User: Which surface of archaeal Ribonuclease P protein component 2 does this minibinder cover?
Target: MKLKPLLPILREKKRYITFNAESKSNLDYVSLKGAINESLKGYIGDLGSSKAGLIFMDKLYDSDTQTGVVRVGNKYVDHLKASFALIKNINKHPVIVKSIKTSGALSKINNKQTKNNNKKQKNTKKS
Starting binder: SLYLSDEQMEMVELIGEIFLMKIKKHKHVSREATRRFVERHLRRLGMFQEELVEELVEEFMKLQ

This is the structural model for those sequences.
């Protein structure tokens, strides 16, 4: 017996958080990722961090603005946002790490946009 | 007619958020720079299509 609809717990919704690091000098991206990982681990422990399931969307990282995207389990969005505020320095350079936007909220708004516009442009042929 | 899955549309929105940060930093991003930005990100995500590039460039230019 397969319980496809009853496996929502195994399909925990993921959220994308856009983050920005403000600093006087350019930061190394690997160091920035490391700092975020370590801050979350310091905040909710190794087990909590593992459950949060951070995946950095490296392909979206923009070094010009030091703006990136990280995917995180829905239950850990607020923990991750809080952990940004705990980061004070990266390689002894003062930094402010902020959450800019969480994509999960846009999914609700995007559904309304899709209904209004996409019916005429996004022909269902490709589905 | 261009079709995007929900996940692909979410990626497009994320690219837009990053582009807004570039506008905030630089005040204005030329059409050429906008196109390079869009092409690069779409190629990195495996979503490159000329039609999508053209549409996103027009949308992103409107953000300024």
């Amino acid at each position: 017996m397969k319980l496809k609809p009853l496996l929502p717990i195994l399909r925990e919704k993921k959220r994308y958080i856009t983050f920005n690091a403000e600093s006087k000098s350019n930061l190394d991206y690997v160091s920035l990722k490391g700092a975020i990982n370590e801050s979350l681990k310091g905040y909710i422990g190794d087990l909590g961090s593992s459950k949060a399931g951070l995946i950095f969307m490296d392909k979206l990282y923009d070094s010009d603005t030091q703006t990136g995207v990280v995917r995180v389990g829905n239950k850990y969005v607020d923990h991750l946002k809080a952990s940004f505020a705990l980061i004070k320095n990266i390689n002894k350079h003062p930094v402010i790490v902020k959450s800019i936007k969480t994509s999960g909220a846009l999914s609700k708004i995007n559904n309304k946009q899709t209904k209004n516009n996409n019916k005429k442009q996004k022909n269902t042929k490709k589905s | 007619s261009l079709y995007l899955s929900d996940e692909q549309m979410e990626m497009v929105e994320l690219i837009g958020e990053i582009f807004l940060m570039k506008i905030k930093k630089h005040k204005h991003v030329s059409r050429e720079a906008t196109r390079r930005f869009v092409e690069r990100h779409l190629r990195r995500l495996g979503m490159f299509q000329e039609e999508l590039v053209e549409e996103l460039v027009e949308e992103f230019m409107k953000l300024q």

Reply: It covers a strand face of the target, including Y16, T67, V69, K101 and S103, along with helical K59 and L60 and a loop bearing D62, D64 and T65. The binder's first helix makes most contacts, and its second reaches the target's K59 and L60. All structures and outcomes here are computed, with no experimental confirmation.

User: Taking this binder as the template, what does the mutation L14W do?

Reply: Computed binding drops sharply. In the first helix, L14 nestles against the target's Y16, L60 and V69. Tryptophan may be too bulky there, but this variant cannot be placed reliably, so its contacts are unknown.

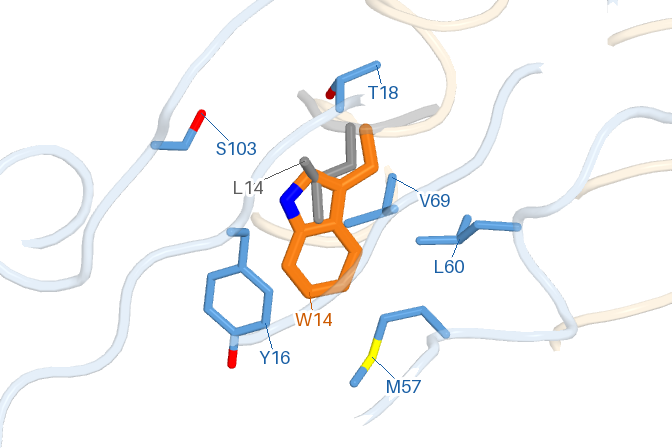
L14W, with the old side chain gray, the new one orange, and target residues including Y16, L60 and V69 blue. Only one of the repeated predictions is pictured each time, with dashes for its possible hydrogen bonds; the text counts only contacts that most of the models share.

User: And L14Y?

Reply: It comes out far behind in the prediction. Tyrosine meets the same three target residues, but the binder moves. Despite new contacts elsewhere, its E10 and M11 leave the target's Y16, suggesting that the ring disturbs the surrounding fit.

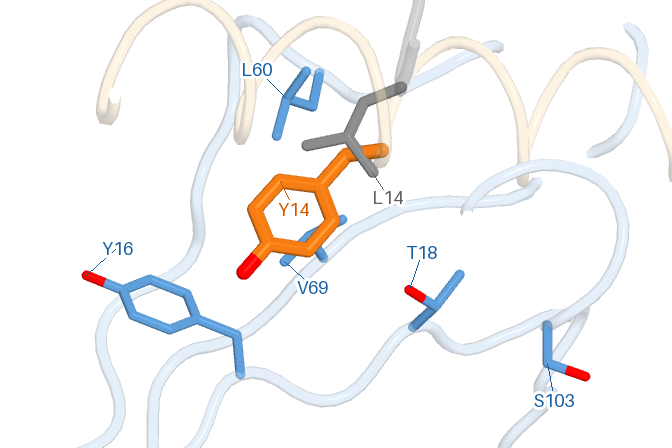
L14Y beside target Y16, L60 and V69.

User: What about H26R?

Reply: This variant underperforms badly in silico. H26, on the first helix, hydrogen-bonds to the target's D64, while arginine only grazes it as the binder repositions. Geometry seems to matter more here than added positive charge.

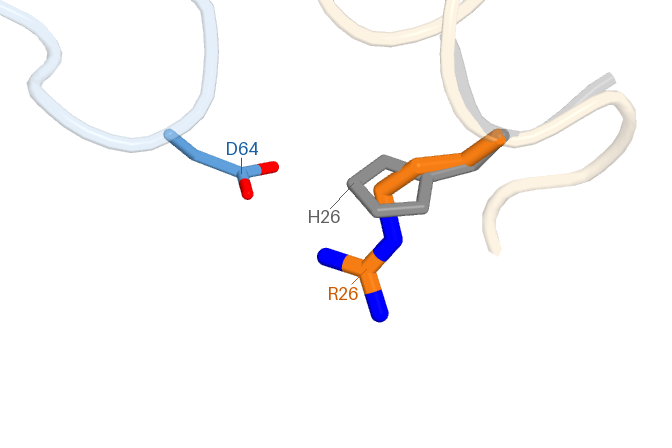
H26R near target D64, with the old binder overlaid on the new pose.

User: How does E10S fare?

Reply: It is predicted to bind more weakly. E10, early in the first helix, rests against the target's Y16 and S103 and hydrogen-bonds to the latter. Serine keeps no consistent contact, probably because it is too short.

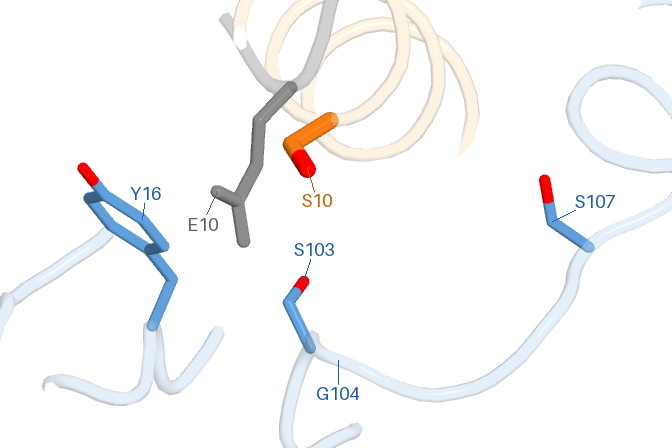
E10S with target Y16, S103 and G104.

User: And E10M?

Reply: Computed binding goes up, and this becomes the template. Methionine gives up the hydrogen bond but touches the target's Y16, S103, G104 and L106, while a change in placement brings the binder's M11 against target M57. Long, nonpolar reach appears to suit this patch.

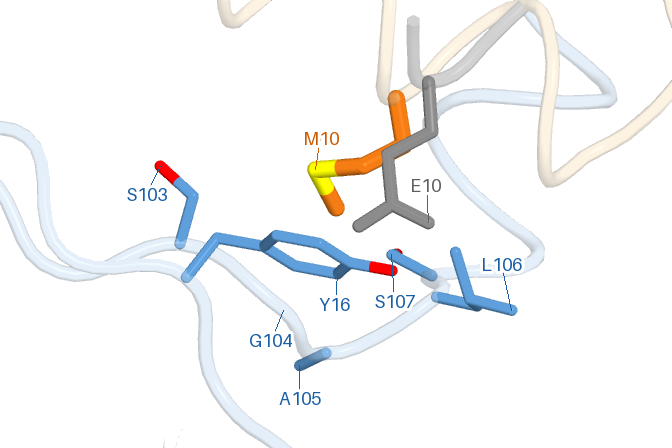
E10M with target Y16, S103, G104 and L106.

User: What happens with E17I?

Reply: It outperforms the template in silico and is carried forward. Midway along the first helix, E17 forms a salt bridge with the target's K101. Isoleucine loses that pairing but lies against both K101 and target T18. Covering their nonpolar parts may be worth more than an exposed charge pair.

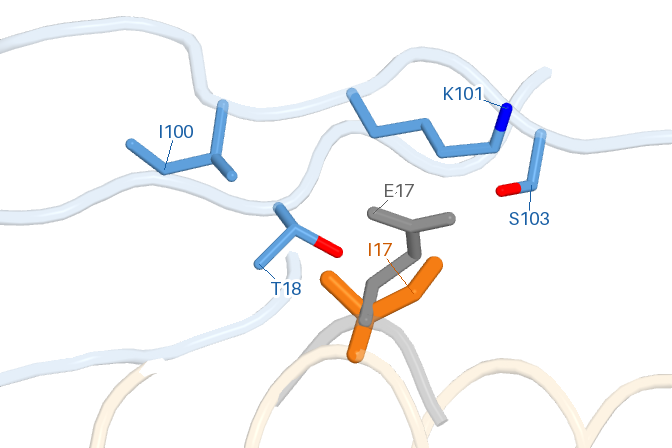
E17I beside target T18 and K101.

User: What does L14F do?

Reply: It is predicted to bind far more weakly. Phenylalanine keeps the target's L60 and V69 and adds T18, T67 and G68, but loses Y16. The binder resettles, and its K25 loses a hydrogen bond to the backbone of target D64. The ring apparently gains contacts at its neighbors' expense.

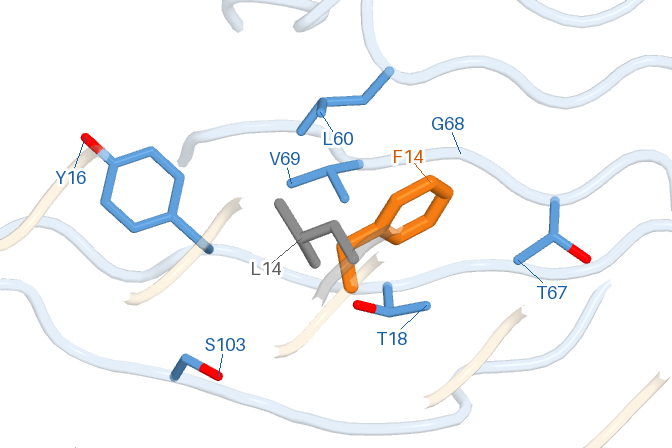
L14F among target Y16, T18, L60, T67 and V69.

User: How about K25N?

Reply: Computed binding falls steeply. Late in the first helix, K25 makes a salt bridge and a backbone hydrogen bond with the target's D64, and leans on T65. Asparagine lacks that charge and length, a plausible cause, though the variant's placement is too uncertain to confirm it.

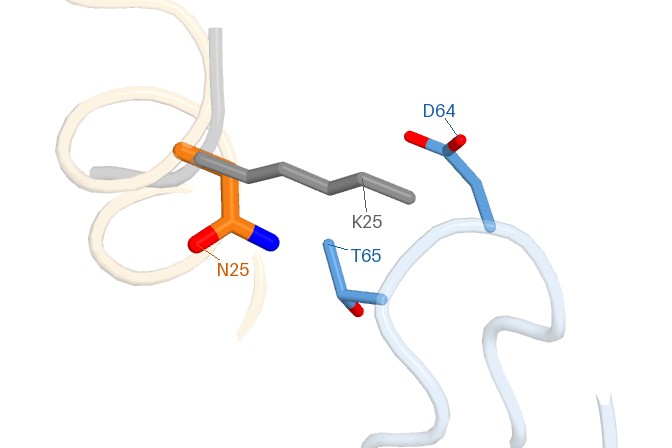
K25N near target D64 and T65.

User: And E13M?

Reply: The prediction is essentially level, so the template keeps E13. This first-helix glutamate only skims the target's K101 and S103, and methionine merely brushes S103. The position seems too peripheral to matter much.

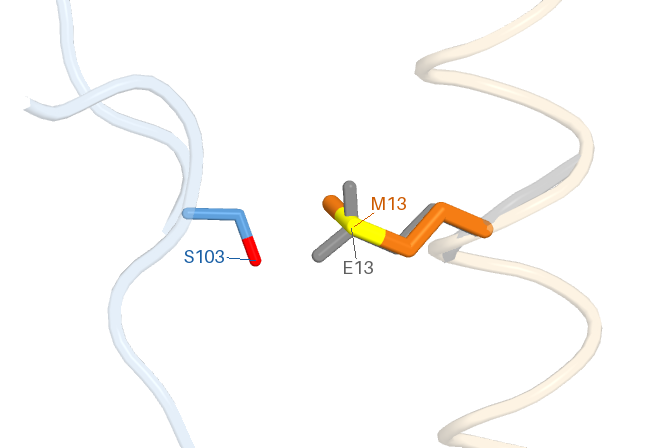
E13M near target S103, with the old binder overlaid on the new pose.

User: What comes of K25S?

Reply: The variant lands far behind in the prediction. Serine loses both of lysine's links to the target's D64 and hardly reaches T65, which the binder's K22 also leaves. Together with the asparagine result, this suggests a need for a long, positive side chain.

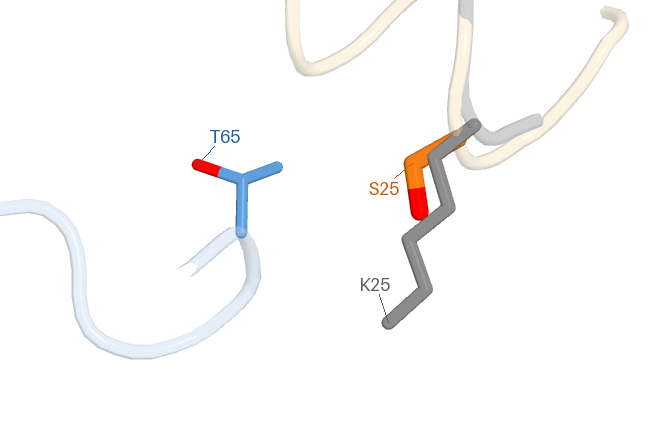
K25S near target T65, with the old binder overlaid on the new pose.

User: How does L14V compare?

Reply: It underperforms by a wide margin in silico. Valine retains the target's L60 and V69 but not Y16, and the binder's M11 loses Y16 too. Since smaller and larger replacements both fare poorly, leucine's particular shape probably matters.

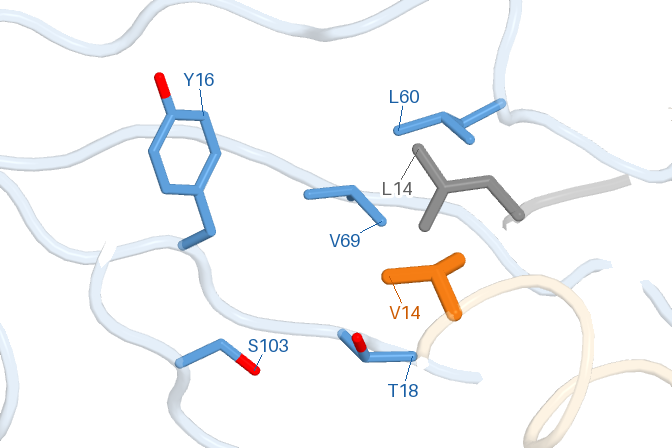
L14V with target Y16, L60 and V69.

User: What about K22L?

Reply: Predicted binding is much weaker. From the first helix, K22 forms salt bridges with the target's D62 and D64. Leucine touches D64 and T65 but cannot pair with either acid, which likely explains the loss.

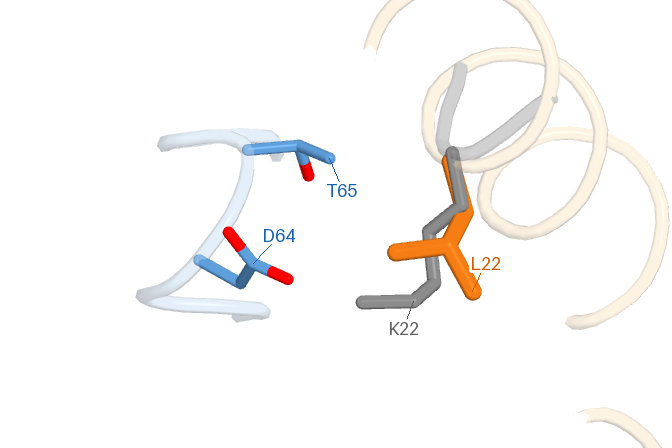
K22L beside target D64 and T65, with the old binder overlaid on the new pose.

User: And M21H?

Reply: Computed binding goes down heavily. M21, on the first helix, fits among the target's N20, T65, T67 and I100. A rigid, polar ring may suit that space less than flexible methionine, but no dependable arrangement emerges to show why.

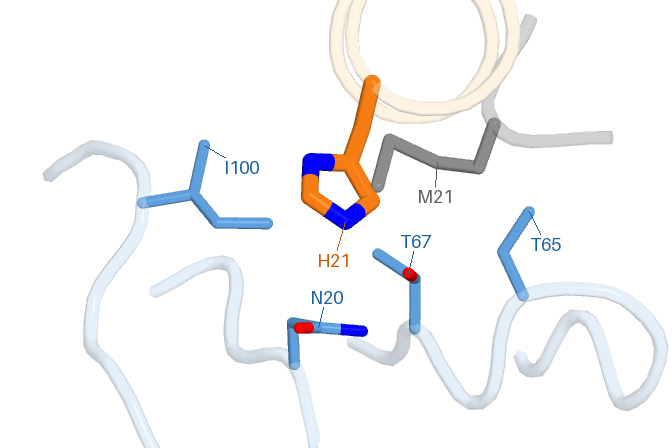
M21H among target N20, T65, T67 and I100.

User: What does L45M do?

Reply: It comes out behind in the prediction. L45, on the second helix, sits against the target's L60. Methionine keeps that contact and adds K59 as the binder adjusts, so the contacts do not explain the decline.

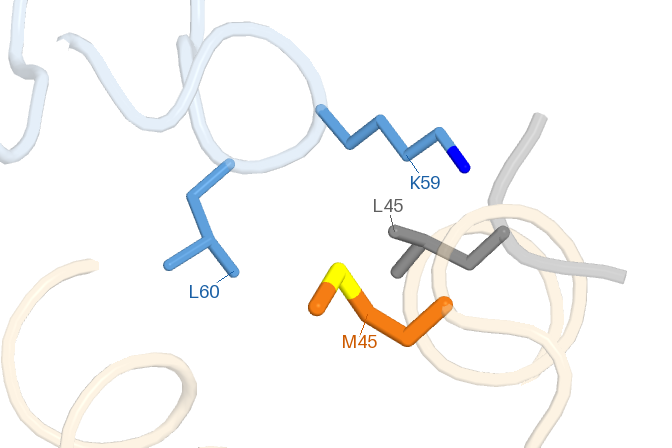
L45M beside target K59 and L60.

User: How about H41F?

Reply: It is predicted to bind more tightly and becomes the template. On the second helix, H41 touches the target's L60, whereas phenylalanine spans L60, Y61 and D62. The binder's R44 also gains a hydrogen bond to the backbone of target K59. A nonpolar ring probably covers this edge better.

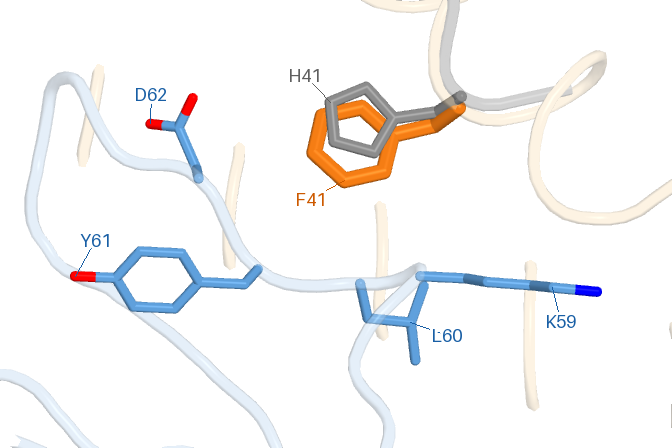
H41F with target K59, L60, Y61 and D62.

User: And M11L?

Reply: Computed binding is about unchanged, so M11 stays. This first-helix methionine lies against the target's Y16 and M57, while leucine only brushes M57 and L60. Those methionine contacts may contribute little by themselves.

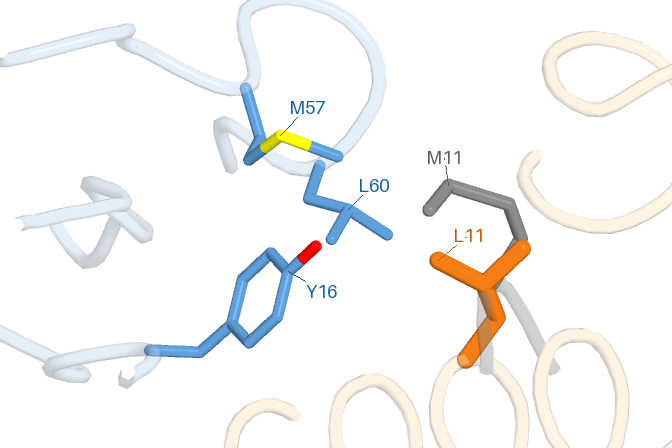
M11L near target Y16, M57 and L60.

User: Which design is best overall?

Reply: The one combining E10M, E17I and H41F. It comes out far ahead of the start in the prediction, with a confidently modelled interface.
Final binder: SLYLSDEQMMMVELIGIIFLMKIKKHKHVSREATRRFVERFLRRLGMFQEELVEELVEEFMKLQ

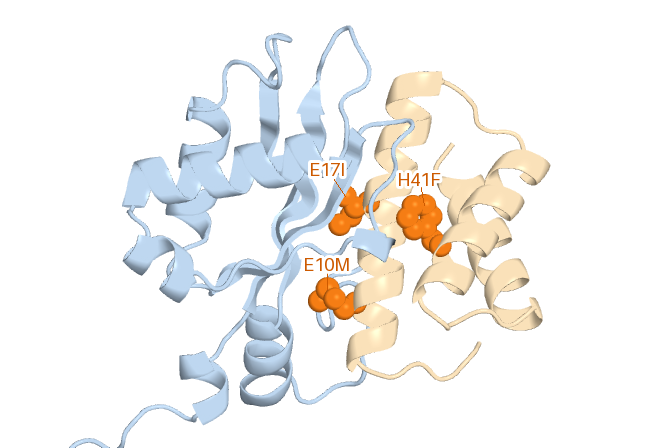
The final complex, with the target pale blue, the binder pale orange and the changed side chains as orange spheres.

User: What does this target want from a binder?

Reply: The predictions favor nonpolar coverage of the strand face, with positive charge toward the acidic loop. On the nonpolar side, they prefer binder L14 against the target's Y16, L60 and V69, methionine at 10 beside Y16 and G104, isoleucine at 17 over T18 and K101, and M21 near T67 and I100. On the binder's second helix, F41 and L45 suit the target's L60. At the loop, they favor binder K22 pairing with the target's D62 and D64, and binder K25 and H26 engaging D64.

Binder positions 11 and 13 tolerate the one mutation tried at each. The predictions argue against aromatics or valine at 14, uncharged replacements at 22 and 25, histidine at 21, arginine at 26, serine at 10 and methionine at 45.